Scientist: The target is the epsilon chain of ATP synthase from Pseudomonadota. The site is a patch of strands and neighbouring loops, faced by a 64-residue minibinder with two helices.

The target sequence is MTLELTITTPMEVLVDHLPVRSLRAEDASGSFGILPGHSDVLTVLTASVLRWKTAEGQAGFCAVGPGLLTVSGGDRVDIACRKAIPGEALEVLEQEVRHFKQGETEADRQARVEQMRLHANAVRQMMRFLRPDRPGVLDHPPSVTPTEGET

The starting binder is SREERLRKILETVEEYFSEVENIMEKIDDKDKDDKKFKAAEIYLKMLMKAKEKVKELLKKLKKQ

Predicted starting complex, target first:
């Protein structure tokens, strides 16, 4: 029995439906592990190194910046994060996490100011990407059923 | 409280939506890379799934 692990940033899918037997991640409360059959989880990850074991028993690592982790169906783990660097050496990835934390503090402040300046136009552009004609968005008209006024 | 934790997660999800908006705006329509477009699409689907889950959990708390 395995988990299906997917890790993506907005620009790159780093891990795509990888069968793993375990995953270790970190949120604001600390480090935690996920095994197959785990209950649903929704949490925000801190900048940290994700660690897993593949179904074949090989260790895998990915340095991530802040992100969202979702466990669903007892076997699906989805990680959407802002930055991610896969690697094979834990010590190297811990250095990348330190860079994520340092750059996140300074660059995030500047990037948020720039993004807010663009926000009005970006909201209009986002409507195209989240419109009903894209997969996973409600795009079907409601069934024709008379709506009675009720309280 | 659980409600407060869920609402903070929802705020984070909305923040991530705003960030991906800016990234998608910078992708030129003529230069769209299938890999970059696919990554952004998967990322958006994950955000939408998380948003739906948070809203479901918040509704369950209100019913209790």

Colleague: Every structure and binding outcome here is computed, not measured.

Scientist: After Y16D/Y43G, how well does the binder bind?

Colleague: Much less well, by prediction. Binder Y16, in the first helix, lay against target G67, L68 and R82, and Y43, in the second, against target T8, T9, P10, A80 and C81. With both rings gone, no reliable pose emerges.

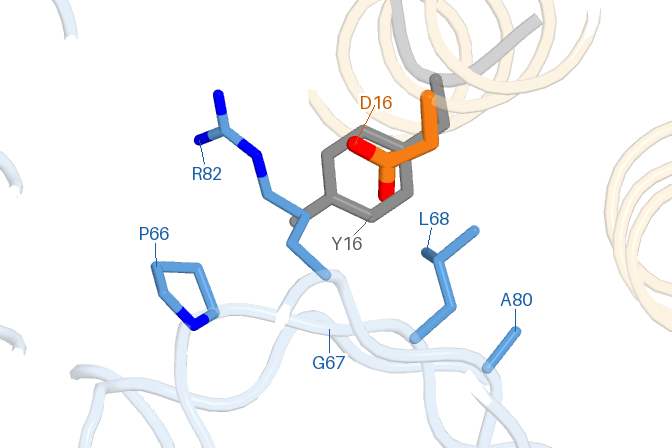
Y16D is overlaid on the earlier pose near target P66, G67, L68 and R82, with the old side chain gray, the new orange and target residues blue. Only one of the repeated predictions is pictured each time, with dashes for its possible hydrogen bonds; the text counts only contacts that most of the models share.

Scientist: Could Y16E/M48L weaken the interaction?

Colleague: Yes, it likely does. Binder E16 forms a salt bridge with target R82 but gives up the tyrosine's packing on G67 and L68 and its backbone hydrogen bonds. Binder L48 still touches target L130, so I suspect the missing ring.

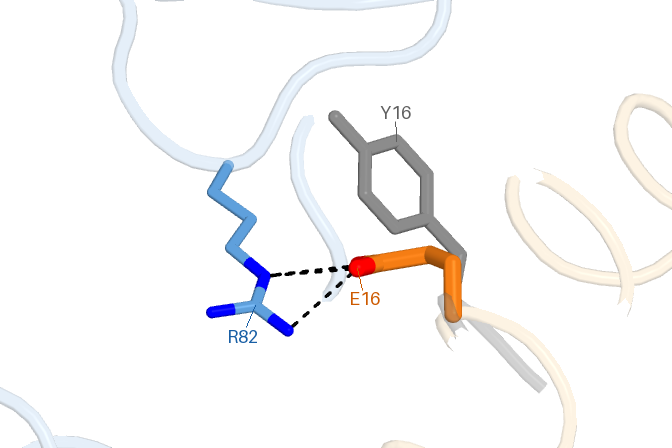
Y16E is shown beside target R82, with the old binder overlaid on the new pose.

Scientist: Does the binder attach better after L44F/M48L?

Colleague: No, it is predicted to attach about as before. Binder F44 adds target M127 to its L130 contact, while L48 loses touch. Since M48L is tolerated here, Y16E probably explains the previous drop.

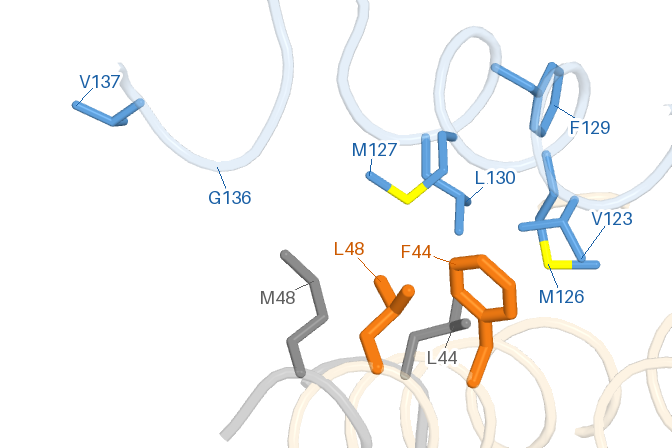
L44F and M48L are shown near target M127 and L130.

Scientist: How does binding look after T12M/V13I/A40L?

Colleague: Probably unchanged. Binder M12 reaches beyond target V44 to P66 and G67, and I13 stays on L68. Binder L40 adds packing on target P10 and keeps their backbone hydrogen bond, which needs no particular side chain.

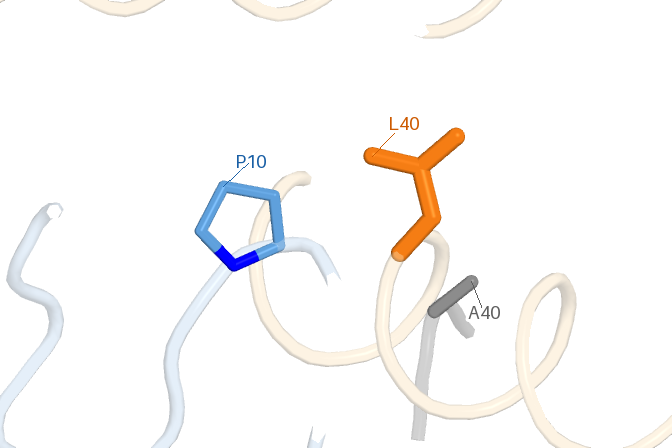
A40L is shown beside target P10.

Scientist: Could V13L/F37I weaken binding?

Colleague: Unlikely; it should stay similar. Binder L13 covers target L68 as valine did, and position 37 has no lasting contact either way.

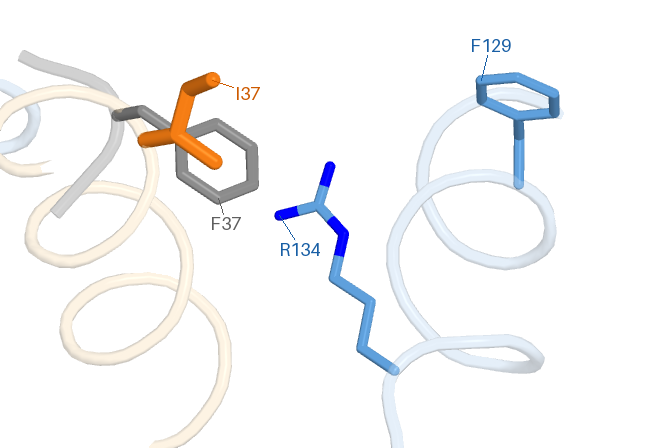
F37I is shown with target F129 and R134.

Scientist: Is attachment better with E21L/E25Q/Y43H?

Colleague: No, the prediction is about level. Binder H43 keeps the tyrosine's packing partners and adds hydrogen bonds to target T8, so a smaller flat ring seems sufficient. Binder L21 picks up target V123, and Q25 stays free.

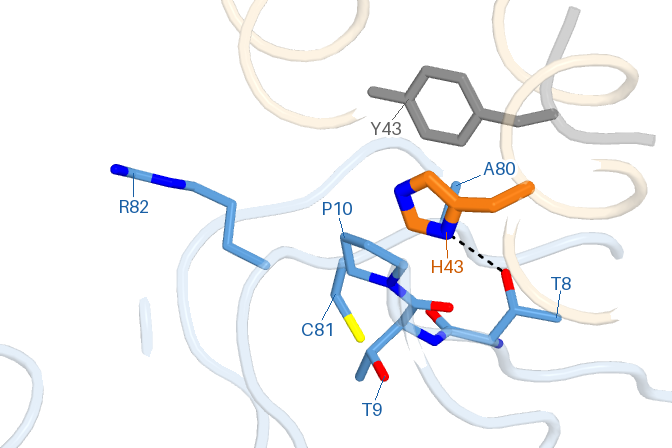
Y43H is shown among target T8, T9, P10, A80 and C81.

Scientist: How well does it bind after T12V/E19H/Y43F?

Colleague: Probably as well as before. Binder F43 keeps the same neighbours, suggesting the hydroxyl is dispensable, and V12 stays on target V44. Binder H19 trades salt bridges to target R82 and R112 for packing and a hydrogen bond with R82.

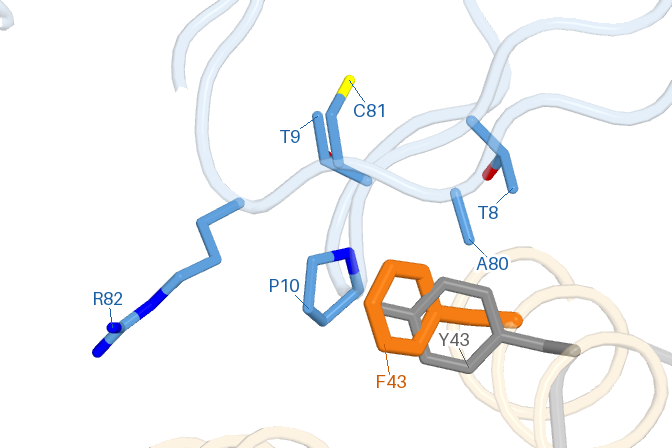
Y43F is shown among target T8, T9, P10, A80 and C81.

Scientist: Could E15R/Y43W/K49Y loosen the interaction?

Colleague: Yes, the predicted loss is large. Binder R15 pairs with target D108 but brings positive charge close to R82. Binder Y49 rests on target T70, abandoning the lysine's bonds to S72 and D78. The bulkier W43 gains contacts, yet binder M46 leaves target T6 and T8. Any of the three edits could be responsible.

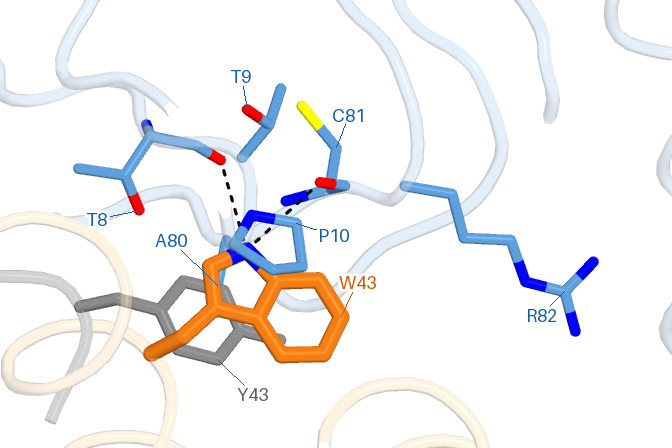
Y43W is shown among target T8, P10, C81 and R82.

Scientist: Does K32L/F37D improve attachment?

Colleague: No, it should stay about the same. Neither binder position, 32 in the loop or 37 in the second helix, holds a steady target contact before or after.

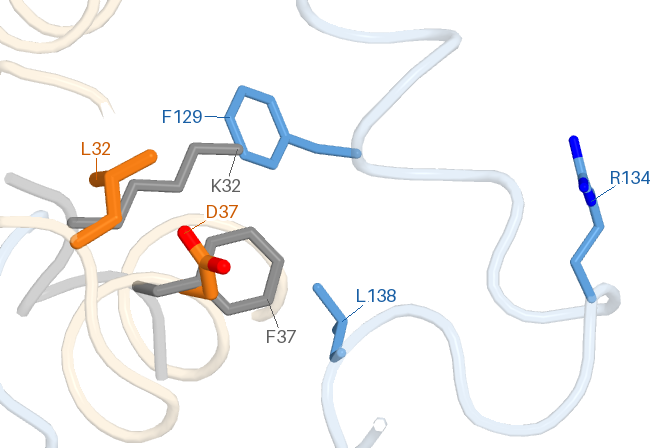
F37D and K32L are shown with target F129, R134 and L138.

Scientist: What happens to binding after K45S/L47I?

Colleague: Probably very little. Binder I47 settles on target L68, which the leucine only grazed, and position 45 stays clear of the target.

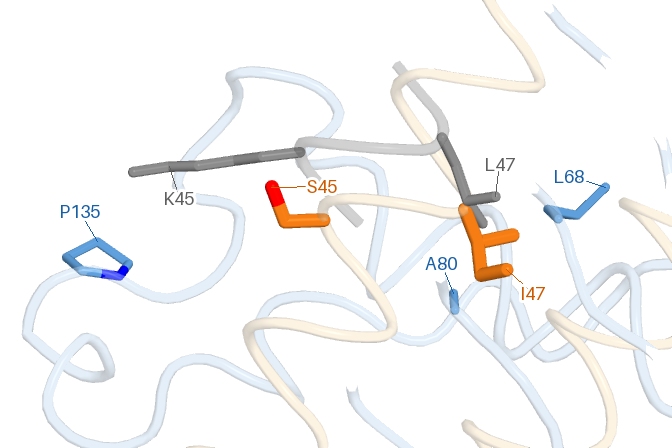
L47I and K45S are shown with target L68, A80 and P135.

Scientist: Could A39L/M48N weaken the interaction?

Colleague: Yes, and greatly, in the prediction. Binder A39 sat against target M11 and E12, and M48 against L130. Leucine might crowd the first spot, and polar asparagine is a poor partner for the second, but there is no trustworthy pose to inspect.

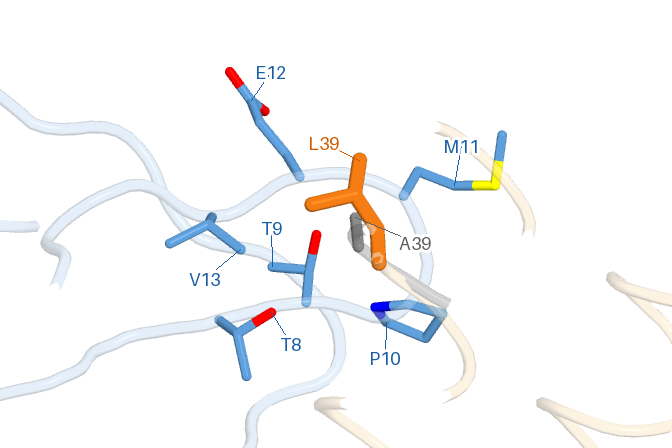
A39L is shown near target M11, E12 and V13.

Scientist: Does the binder attach better after N22H/A39L?

Colleague: No, it is predicted to attach far less well. Binder L39 extends to target V13, the pose moves, and binder K49 loses target S72 and D78. Position 22 has no steady contact and both poor designs share A39L, so the leucine is the likelier cause.

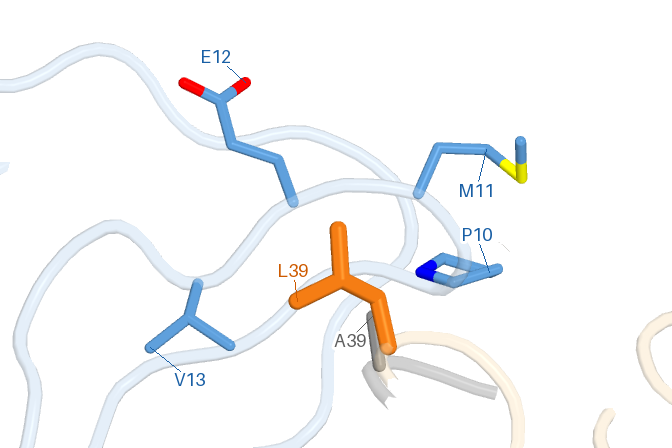
A39L is shown near target M11, E12 and V13, with the old binder overlaid on the new pose.

Scientist: How well does it bind after V54A/K59E?

Colleague: Probably better, and this becomes the current lead. Binder A54 only brushes target L42, where valine packed, and E59 has no steady partner. Elsewhere, binder T12 replaces V13 on target L68, while binder I23 and F37 reach target R112 and H119. These contacts don't clearly explain the gain.

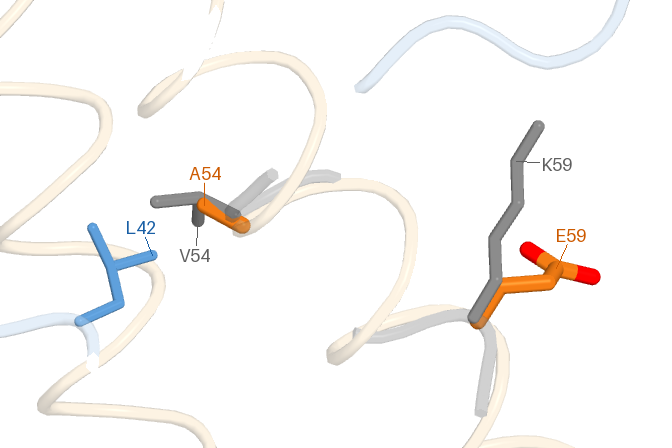
V54A and K59E are shown with target L42, with the old binder overlaid on the new pose.

Scientist: Could Y16F/F17Q/I27F weaken the current lead?

Colleague: Unlikely; binding should strengthen, so these edits join V54A/K59E in the current lead. Binder F16 lacks the hydrogen bond to target P66 but packs on P66, G67 and R82. Binder Q17 lets go of target R131, and F27 of M116, R117 and R124. In the shifted pose, binder E15 pairs with target R82 and binder I23 meets target P10. That reseating may help, though no single edit can be credited.

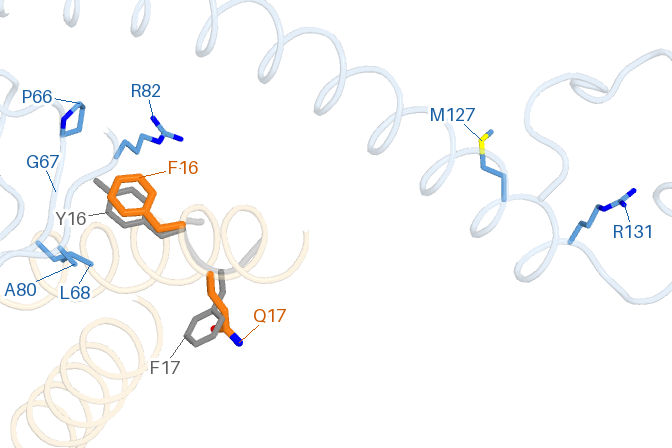
Y16F and F17Q are shown with target P66, G67, R82 and R131.

Scientist: Is attachment better after F16D/A50I?

Colleague: No, it is predicted to be far worse than the current lead. Binder D16 swaps the ring's packing for a salt bridge with target R82, echoing Y16E. Binder I50 presses on target L42, L68 and T70, where alanine hardly made contact.

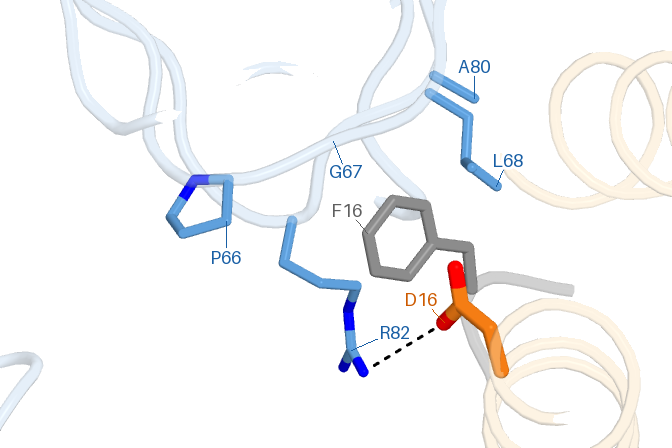
F16D is shown near target P66, G67 and R82.

Scientist: How does binding fare after K36L/A50Y?

Colleague: Probably far worse. Binder L36 keeps target M11 and adds V123. Binder Y50 reaches target L42, L68, T70, A80 and the D78 backbone, while binder V20 and I23 lose target P10. The large ring may wedge the helices out of place, though it isn't tested alone.

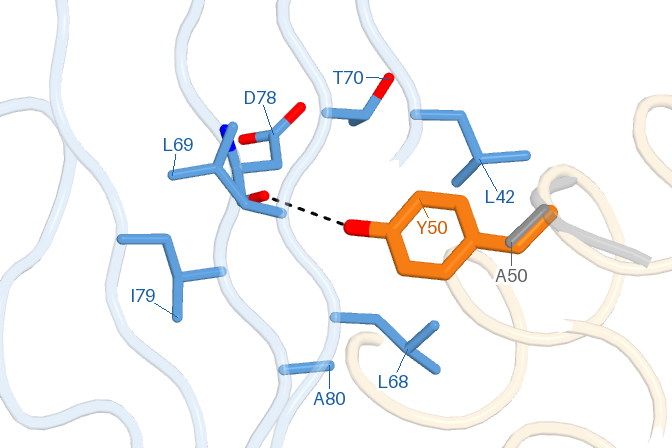
A50Y is shown among target L42, L68, T70 and D78, with the old binder overlaid on the new pose.

Scientist: Could K8Y/E19H weaken binding?

Colleague: Unlikely; it should stay similar. Binder Y8 gains a contact with target V44, and H19 rests on target R82 in place of the salt bridge, which again looks optional.

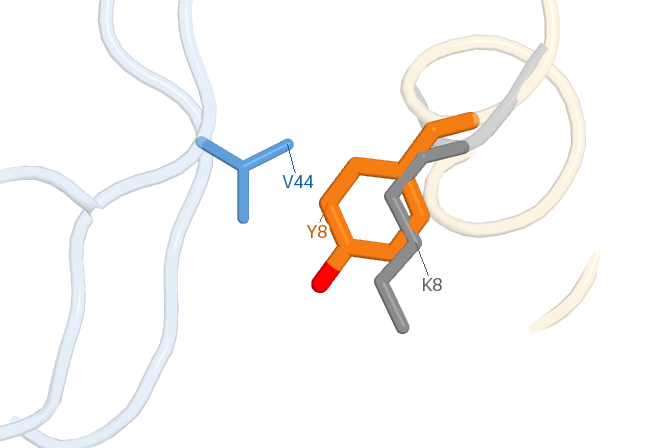
K8Y is shown beside target V44.

Scientist: Does V13I/A39D make it attach better?

Colleague: No, it should attach about as before. Binder I13 stays on target L68. Binder D39 moves off target M11, touches E12 and hydrogen-bonds to the target's V13 backbone. Position 39 can therefore exceed alanine in size, and leucine's trouble may be its greater bulk or its inability to form that bond.

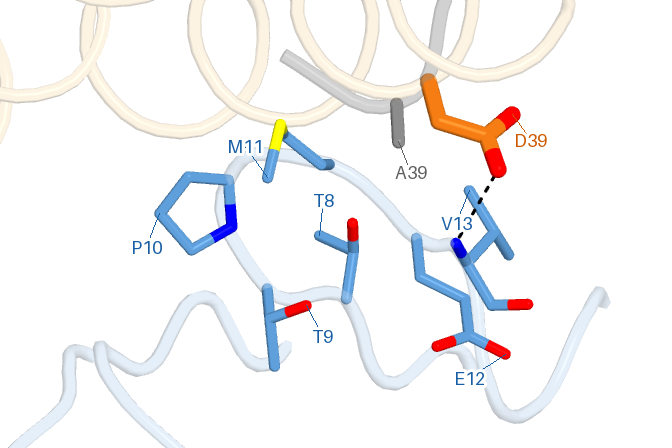
A39D is shown near target M11, E12 and V13.

Scientist: How well does it bind after T12V/E19H/A50I?

Colleague: Probably about as well as the current lead. Binder V12 touches target V44 and L68, H19 rests on R82, and I50 again meets L42, L68 and T70. With isoleucine tolerated here, F16D becomes the likelier cause of the loss with F16D/A50I.

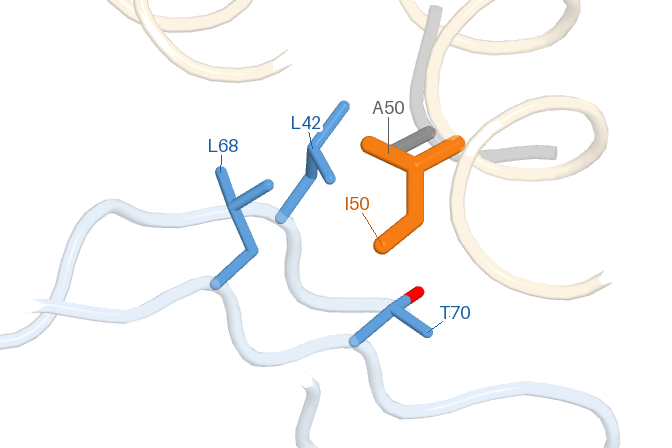
A50I is shown among target L42, L68 and T70.

Scientist: Which design is best overall?

Colleague: The one carrying Y16F/F17Q/I27F/V54A/K59E, which has a confidently modelled interface and is predicted to bind better than the start.

Its sequence is SREERLRKILETVEEFQSEVENIMEKFDDKDKDDKKFKAAEIYLKMLMKAKEKAKELLEKLKKQ

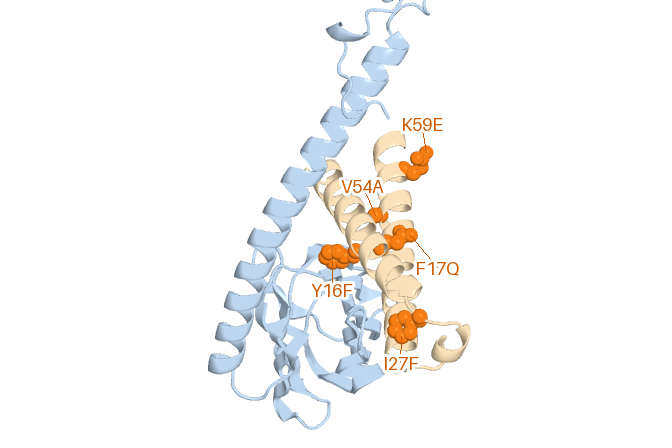
The final complex shows the target in pale blue, the binder in pale orange and the side chains changed from the start as orange spheres.

Scientist: So what does this target want from a binder?

Colleague: The predictions favor two rings. Binder position 16 suits phenylalanine or tyrosine over target P66, G67 and R82. Position 43 suits tyrosine, phenylalanine or histidine between target T8, P10 and A80.

Around them, the favored design has modest, mostly nonpolar side chains at 9, 12 and 13 on target L42, V44 and L68, and at 20 and 23 on P10. Binder A40 makes a backbone bond to target P10, and M46 covers T6 and A80. Charges complement the target, with binder E15 and E19 facing R82, K49 facing D78 and K53 facing D40, although histidine also serves at 19.

The predictions favor alanine or aspartate at binder position 39 and alanine or isoleucine at 50. They argue against an acid at 16 or leucine at 39 and, less certainly because other edits came along, against glycine or tryptophan at 43, arginine at 15 and tyrosine at 49 or 50. Extra contacts often bring no predicted gain.